Mutating a nanobody against a Klebsiella helix-turn-helix transcriptional regulator

The target is a helix-turn-helix transcriptional regulator from Klebsiella: MNIKPSGELGKKLKSIRVSEGISQSVLSDLTGISISTIKKYESGIIEPGGVTLRRFTTHQSFKKYTLWLMSDETSEAAGQVAPRLNFDEGDTNEH

The starting nanobody, numbered sequentially along the chain, is: QVQLVESGGGLVQAGGSLRLSCAASGFTVSSYWMHWYRQAPGKEREWVAAISPGDGITHYADSVKGRFTISRDNAKNTVYLQMNSLKPEDTAVYYCNVGIPQRGLTLADYWGQGTQVTVSS

Folding the sequences together gives this model.
Amino acid sequence: MNIKPSGELGKKLKSIRVSEGISQSVLSDLTGISISTIKKYESGIIEPGGVTLRRFTTHQSFKKYTLWLMSDETSEAAGQVAPRLNFDEGDTNEH
Amino acid sequence: QVQLVESGGGLVQAGGSLRLSCAASGFTVSSYWMHWYRQAPGKEREWVAAISPGDGITHYADSVKGRFTISRDNAKNTVYLQMNSLKPEDTAVYYCNVGIPQRGLTLADYWGQGTQVTVSS
């Protein structure tokens, strides 16, 4: 049994941020989440909680990722998308 | 080659207005988040405004909300910052910025040279 945080939600948040082309500092300014907390989510040190997830799912610029963030699904009819990553899929570096 | 060139800065009295321009080359401004930052002497660079790709949704730091407007002209590949009701505390070098996604879930940050805005009391 794996007792470490999976980091799956943190990696998804990083994918959203990078696909949008914004820095951790800009994401902090847009969402109100401290830059140190964003760094911890993206590195997998801690898992995002409900308050953090609500800041993304209710944000005017990020709510389009809500379905994908929470359930790995998309819906064109509902305007719900996955992050578009326009680079080689084989790169999995974490920071 | 990505380049960002700011212009339109200058000296203005408090209460006045200025419009900054950021001419971009090497990429399409509507495809990425475009940002304005500023740095006053002795202070850290602070974020001012952003405009999202595609839909062009705008966001502002609390200190400039209602006074500054970010916009873009896709035909000219240019981003603007309209600054109204200027205050002496708005005095800073203003920078245009874009982050372009790279391999490994990283960003390449590009910055312009900056344009000075001085607001006299």

All structures and binding effects here are computed, not measured, and could be mistaken.

For binding to the target, Ile57Leu/Leu107Ile is predicted to be beneficial. Position 57 in CDR2 still rests on target Gln60, and 107 in CDR3 still covers target Val18, Gly21 and Ile22, while the nanobody's Leu105 loses target Lys14. Both mutations only move a branch point, so a better shape fit is plausible, but the contacts don't explain the gain. This mutant becomes the current lead.

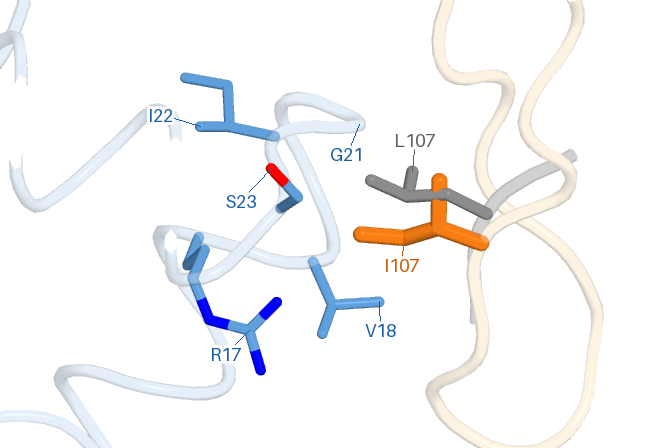
Leu107Ile beside target Val18, Gly21 and Ile22, with the old side chain gray, the new one orange and target residues blue. These views use one predicted model apiece and draw its polar contacts as dashes; the text goes by what most predictions agree on, which may be fewer bonds.

For the Trp33His/Ile107Phe mutant, predicted affinity declines sharply, and no reliable binding pose emerges. In the starting design, Trp33 in CDR1 hydrogen bonds to target Glu20 and lies against Glu20, Ile22, Leu30, Ser61 and Phe62. The smaller, more polar histidine probably can't cover that surface, but the added bulk at 107 could also be responsible.

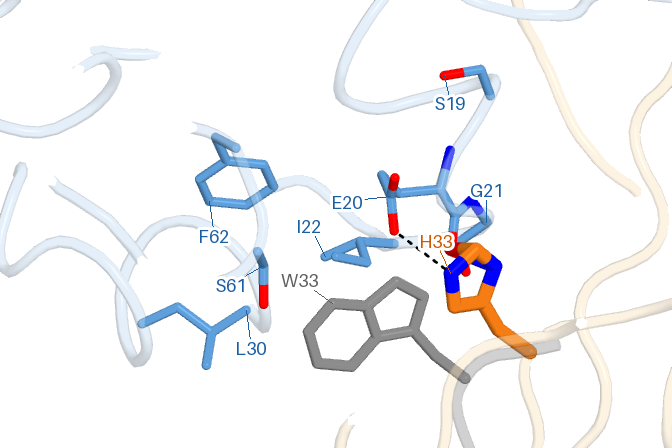
Trp33His with target Glu20, Ile22, Leu30, Ser61 and Phe62.

The target is expected to associate with Leu105Phe/Thr106Asn about as readily as with the current lead. In CDR3, Phe105 extends leucine's contact with target Val18 to Lys14 and Phe87, while Asn106 gives up threonine's faint touch on Val18. The nanobody's His59 picks up the target's His59, but Ile107 loses target Val18. Gains and losses may cancel, and neither mutation is kept.

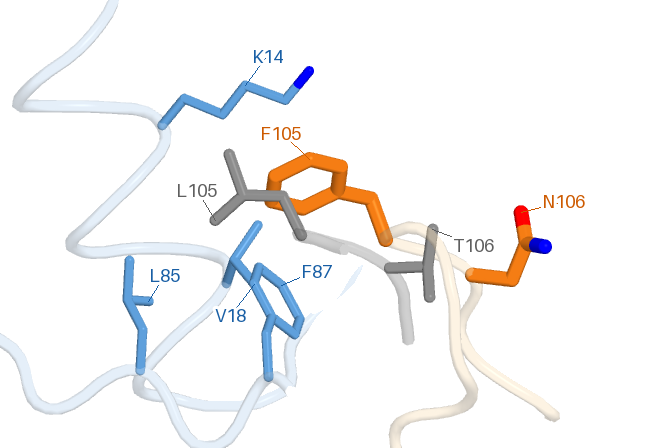
Leu105Phe/Thr106Asn near target Lys14, Val18, Leu85 and Phe87.

Asp109Phe is predicted to be beneficial for binding. The CDR3 aspartate has no stable contact with the target, whereas the phenyl ring lies against target Ser23. Trading an unpartnered charge for a ring that buries some surface is a likely explanation. Phe109 joins the current lead.

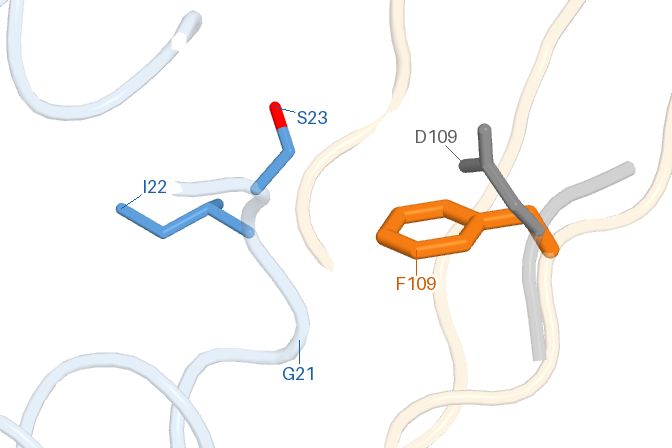
Asp109Phe near target Gly21, Ile22 and Ser23.

With Asp55Ser/Pro101Phe, modelled affinity falls steeply. Neither residue at 55 in CDR2 holds a contact with the target. Pro101 in CDR3 sits on target Ser19 and Gly21; phenylalanine keeps Ser19, loses Gly21 and reaches Val18, Leu85 and Phe87. Touching more residues is not enough here. Losing proline's compact, rigid ring may unsettle the loop, though Asp55Ser could contribute.

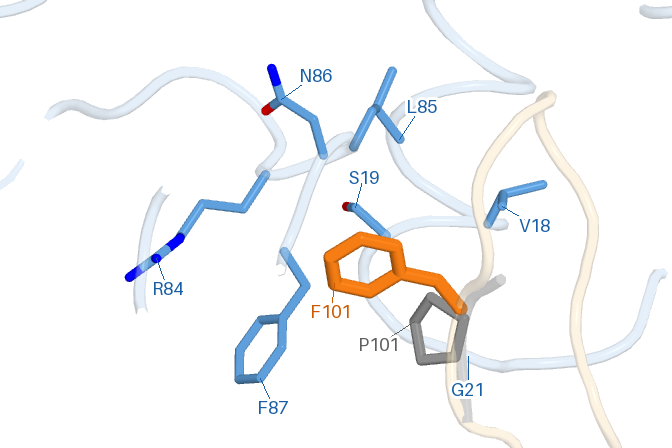
Pro101Phe among target Val18, Ser19, Gly21, Leu85 and Phe87.

The Leu105Ile/Ile107Phe mutant is predicted to associate far less readily than the current lead, and it can't be placed on the target with confidence. In the lead, Leu105 meets target Lys14, Val18 and Leu85, and Ile107 shares Val18. Both replacements stay hydrophobic, so shape is the likelier problem. Phe107 now appears in two mutants without a credible pose, though never alone.

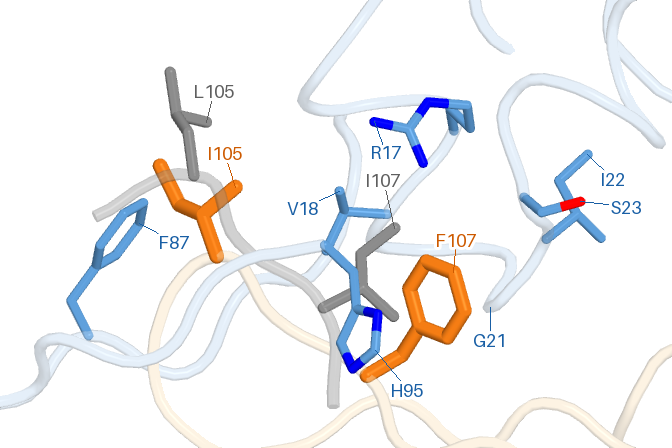
Leu105Ile/Ile107Phe with target Arg17, Val18, Gly21, Ile22 and Phe87.

For modelled binding, Leu105Asp/Phe109Trp is detrimental. Asp105 only grazes target Lys14 and Val18 and loses Leu85, while Trp109 keeps target Ser23 and adds Ile22. You might hope for a salt bridge to Lys14, but none appears. A short, charged side chain probably suits this partly hydrophobic surface poorly, although the tryptophan's effect can't be separated out.

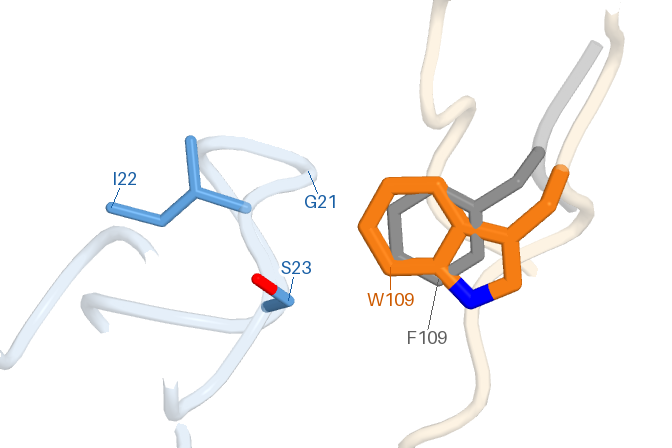
Phe109Trp beside target Gly21, Ile22 and Ser23.

For the Pro53Ser/Leu105Tyr mutant, computed affinity improves. In CDR2, Pro53 only brushes target Glu20, but serine hydrogen bonds to it. Tyr105 gives up target Val18, keeps Lys14 and Leu85, and hydrogen bonds to Ser15. Elsewhere, framework Trp47 gains target Val26, the nanobody's His59 meets target Gln60, and its Thr58 forms a backbone hydrogen bond to that glutamine. Both new hydroxyls find partners, so either or both may help. This is now the current lead.

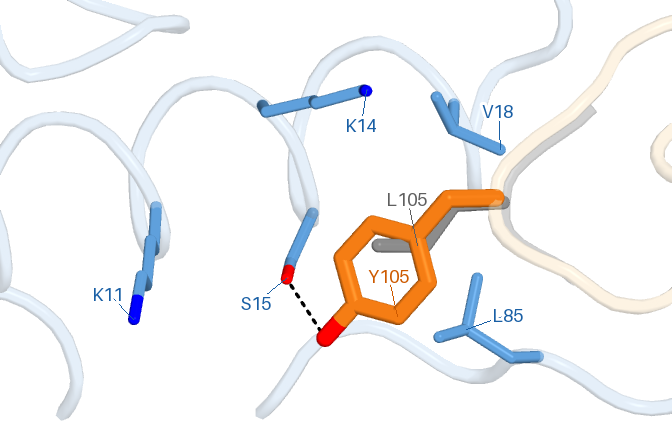
Leu105Tyr near target Lys14, Ser15, Val18 and Leu85.

Ile107Leu, which restores the starting residue, is expected to associate much less readily than the current lead. Leucine touches the same target Val18, Gly21 and Ile22. Tyr105 gains target Asp88, but Pro101 loses target Gly21 and Thr58 loses its bond to target Gln60. Isoleucine's branch next to the backbone may seat CDR3 better, which suggests it also contributed in the first mutant.

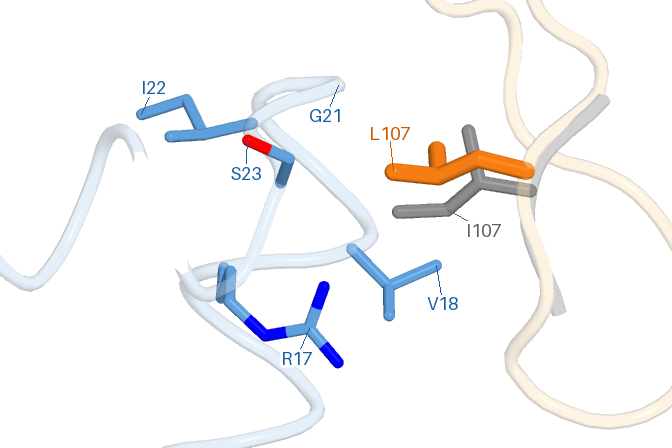
Ile107Leu against target Val18, Gly21 and Ile22.

Tyr105Lys/Phe109Leu is predicted to be strongly detrimental, leaving no trustworthy pose. It removes the ring next to target Lys14 and Leu85, with its bond to Ser15, and the ring on target Ser23. Lys105 would bring a positive charge near target Lys11 and Lys14, so repulsion is plausible, but the change at 109 may matter too.

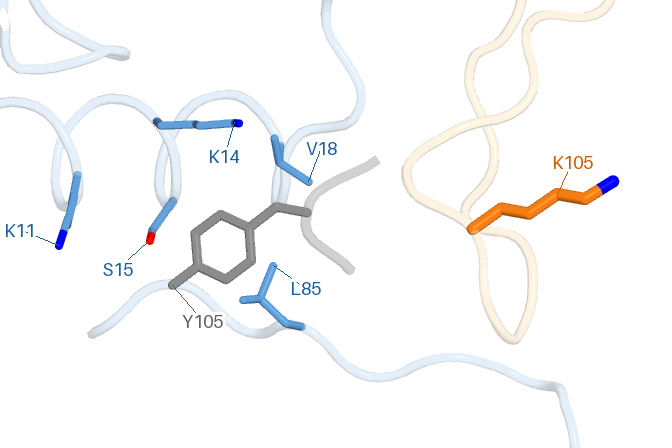
Tyr105Lys laid onto the earlier design's pose, near target Lys11, Lys14, Ser15 and Leu85.

With Pro101Thr, predicted affinity declines. Proline here contacts target Ser19, Gly21 and Phe87. Threonine keeps Phe87, touches Val18 and hydrogen bonds to its backbone, but leaves Ser19 and Gly21. Both replacements at 101 lose Gly21, which suggests that proline's fit or rigidity is worth more than the new contacts.

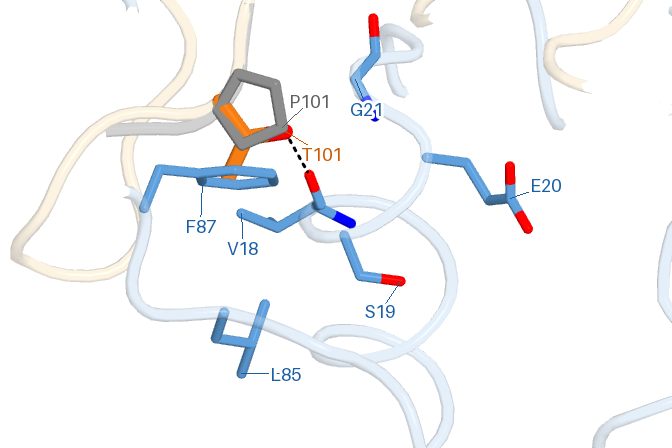
Pro101Thr with target Val18, Ser19, Gly21 and Phe87.

The target is predicted to associate far less readily with Arg103Lys/Ile107Lys than with the current lead, and the complex has no dependable pose. Arg103 in CDR3 makes only glancing contact with target Phe87, and lysine preserves its charge. I'd be more suspicious of Lys107, which puts a charge where isoleucine covers nonpolar target Val18 and Ile22, though neither mutation is tested alone.

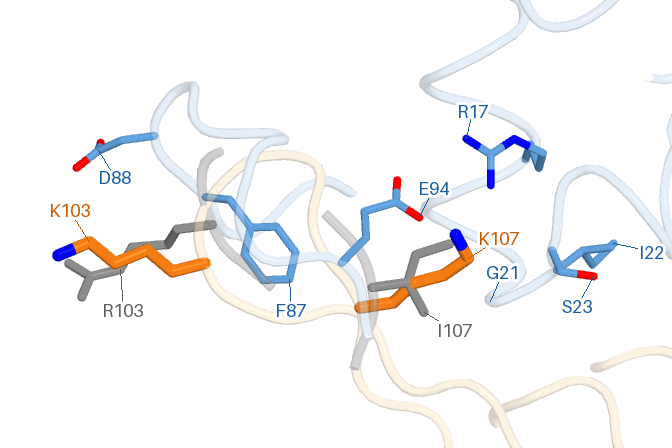
Arg103Lys/Ile107Lys near target Arg17, Gly21, Ile22, Phe87 and Asp88.

For computed binding, Gly99Ile is highly detrimental. Gly99 in CDR3 just skims target Gly21, and isoleucine presses on Gly21, Ile22 and Ser23. The whole pose shifts: Trp47 loses target Leu30, and the nanobody's Thr58 and His59 both lose target Gln60. There seems to be too little room for this side chain, so its local contacts come at the expense of distant ones.

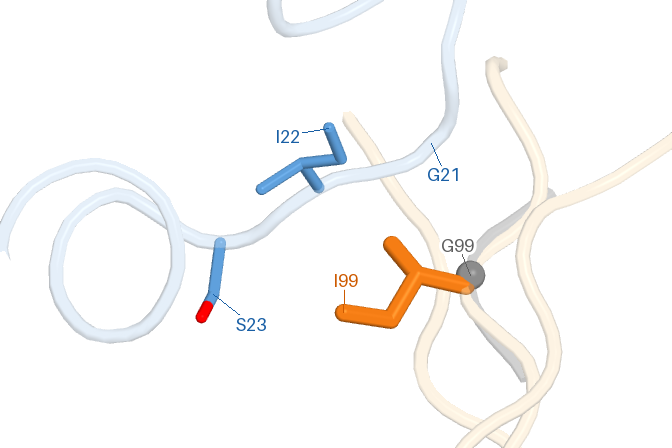
Gly99Ile next to target Gly21, Ile22 and Ser23.

For the Leu57Thr/Arg103Tyr mutant, expected affinity drops. Thr57 still touches target Gln60, but its neighbors Thr58 and His59 no longer do. Tyr103 trades arginine's marginal contact with target Phe87 for an equally marginal one with Asn86. The smaller threonine may support this stretch of CDR2 less well, or the lost positive charge may matter near the target's acidic tail.

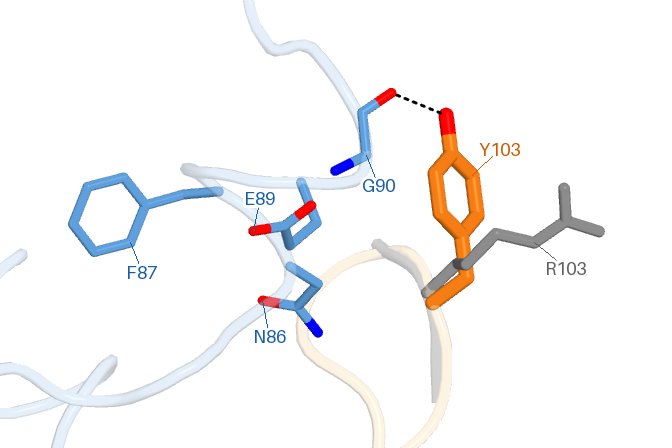
Arg103Tyr near target Asn86, Phe87 and Glu89.

Tyr105Gln is modelled as associating about as readily as the current lead. Glutamine keeps the hydrogen bond to target Ser15 but drops the contacts with Lys14 and Leu85. The ring therefore looks dispensable when a neutral polar group can reach Ser15. With no clear gain, Tyr105 stays.

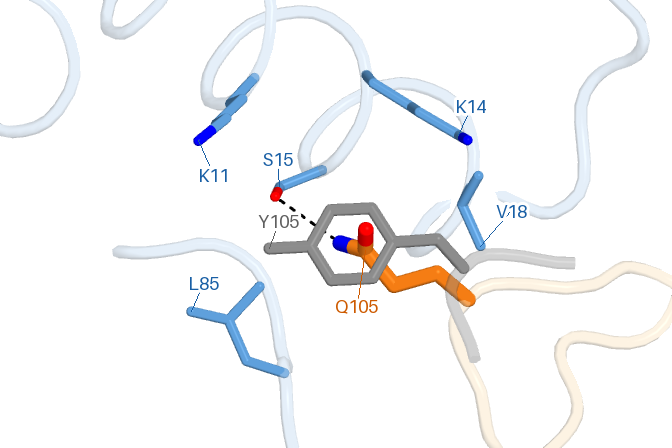
Tyr105Gln with target Lys14, Ser15 and Leu85.

Tyr105Leu/Ile107Ala is predicted to be detrimental to binding. Leu105 lies against target Lys14, Ser15 and Val18 but can't hydrogen bond through its side chain. Ala107 hardly reaches target Val18 and Gly21 and loses Ile22, and the nanobody's Thr58 and His59 again let go of target Gln60. The missing bond and the underfilled space at 107 could each contribute.

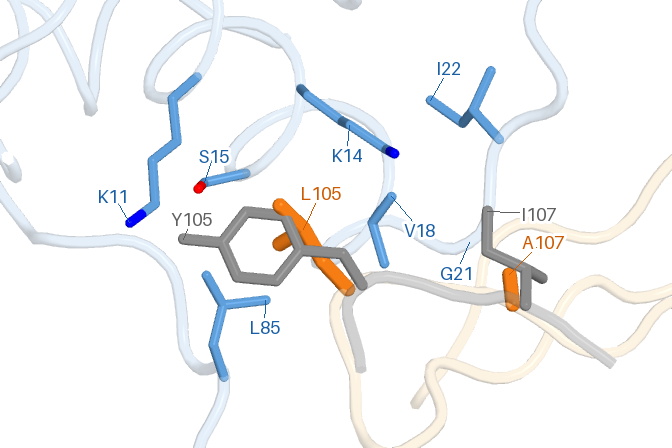
Tyr105Leu/Ile107Ala among target Lys14, Ser15, Val18, Gly21 and Ile22.

With Ile107Phe alone, computed affinity falls sharply. The ring keeps target Val18, Gly21 and Ile22 and even adds Ser23, so lost contacts don't explain the drop. It is probably the wrong size or shape for this spot. It may also account for much of the damage in the two double mutants containing it, so those say little about Trp33His or Leu105Ile.

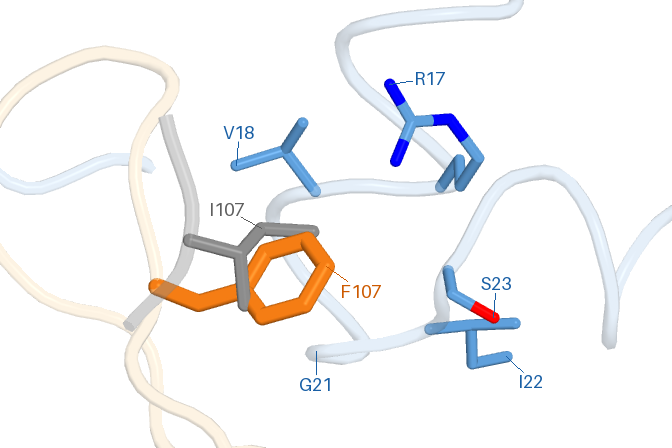
Ile107Phe against target Val18, Gly21, Ile22 and Ser23.

The best design overall is Pro53Ser/Ile57Leu/Leu105Tyr/Leu107Ile/Asp109Phe, predicted to bind far better than the start, with a confidently modelled interface: QVQLVESGGGLVQAGGSLRLSCAASGFTVSSYWMHWYRQAPGKEREWVAAISSGDGLTHYADSVKGRFTISRDNAKNTVYLQMNSLKPEDTAVYYCNVGIPQRGYTIAFYWGQGTQVTVSS

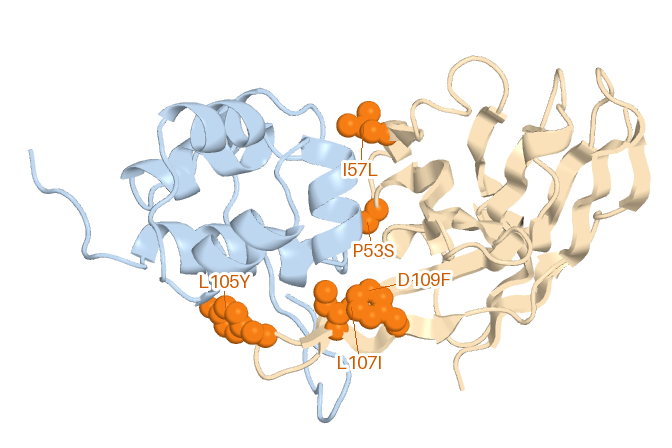
The final complex, with the target pale blue, the nanobody pale orange and side chains that differ from the start as orange spheres.

So what does this target want? The predictions favor close shape matching around target Val18 to Ser23. Position 107 is the clearest case: isoleucine beats leucine and phenylalanine in single mutations, and mutants with alanine or lysine also fall behind. Nearby, they favor Pro101, Gly99 left small, and phenylalanine over aspartate at 109. Position 105 is more forgiving, with tyrosine and glutamine doing about equally well while bonding to target Ser15.

The rest of the modelled interface rests on Trp33, which spans target Ile22, Leu30 and Phe62 and, like Ser53, hydrogen bonds to target Glu20. His35 and Trp47 cover target Val26, with Trp47 also on Asp29 and Leu30. The nanobody's Leu57, Thr58 and His59 hold target Gln60, and that His59 also bonds to target Ser61. None of these is mutated alone, so their individual preferences are less certain.

The predictions argue against extra bulk at 99, 101 and 107 and, more tentatively, against charges at 105 and 107. They also discourage chasing new local contacts, since several weaker mutants gain those while losing their hold on target Gly21 or Gln60.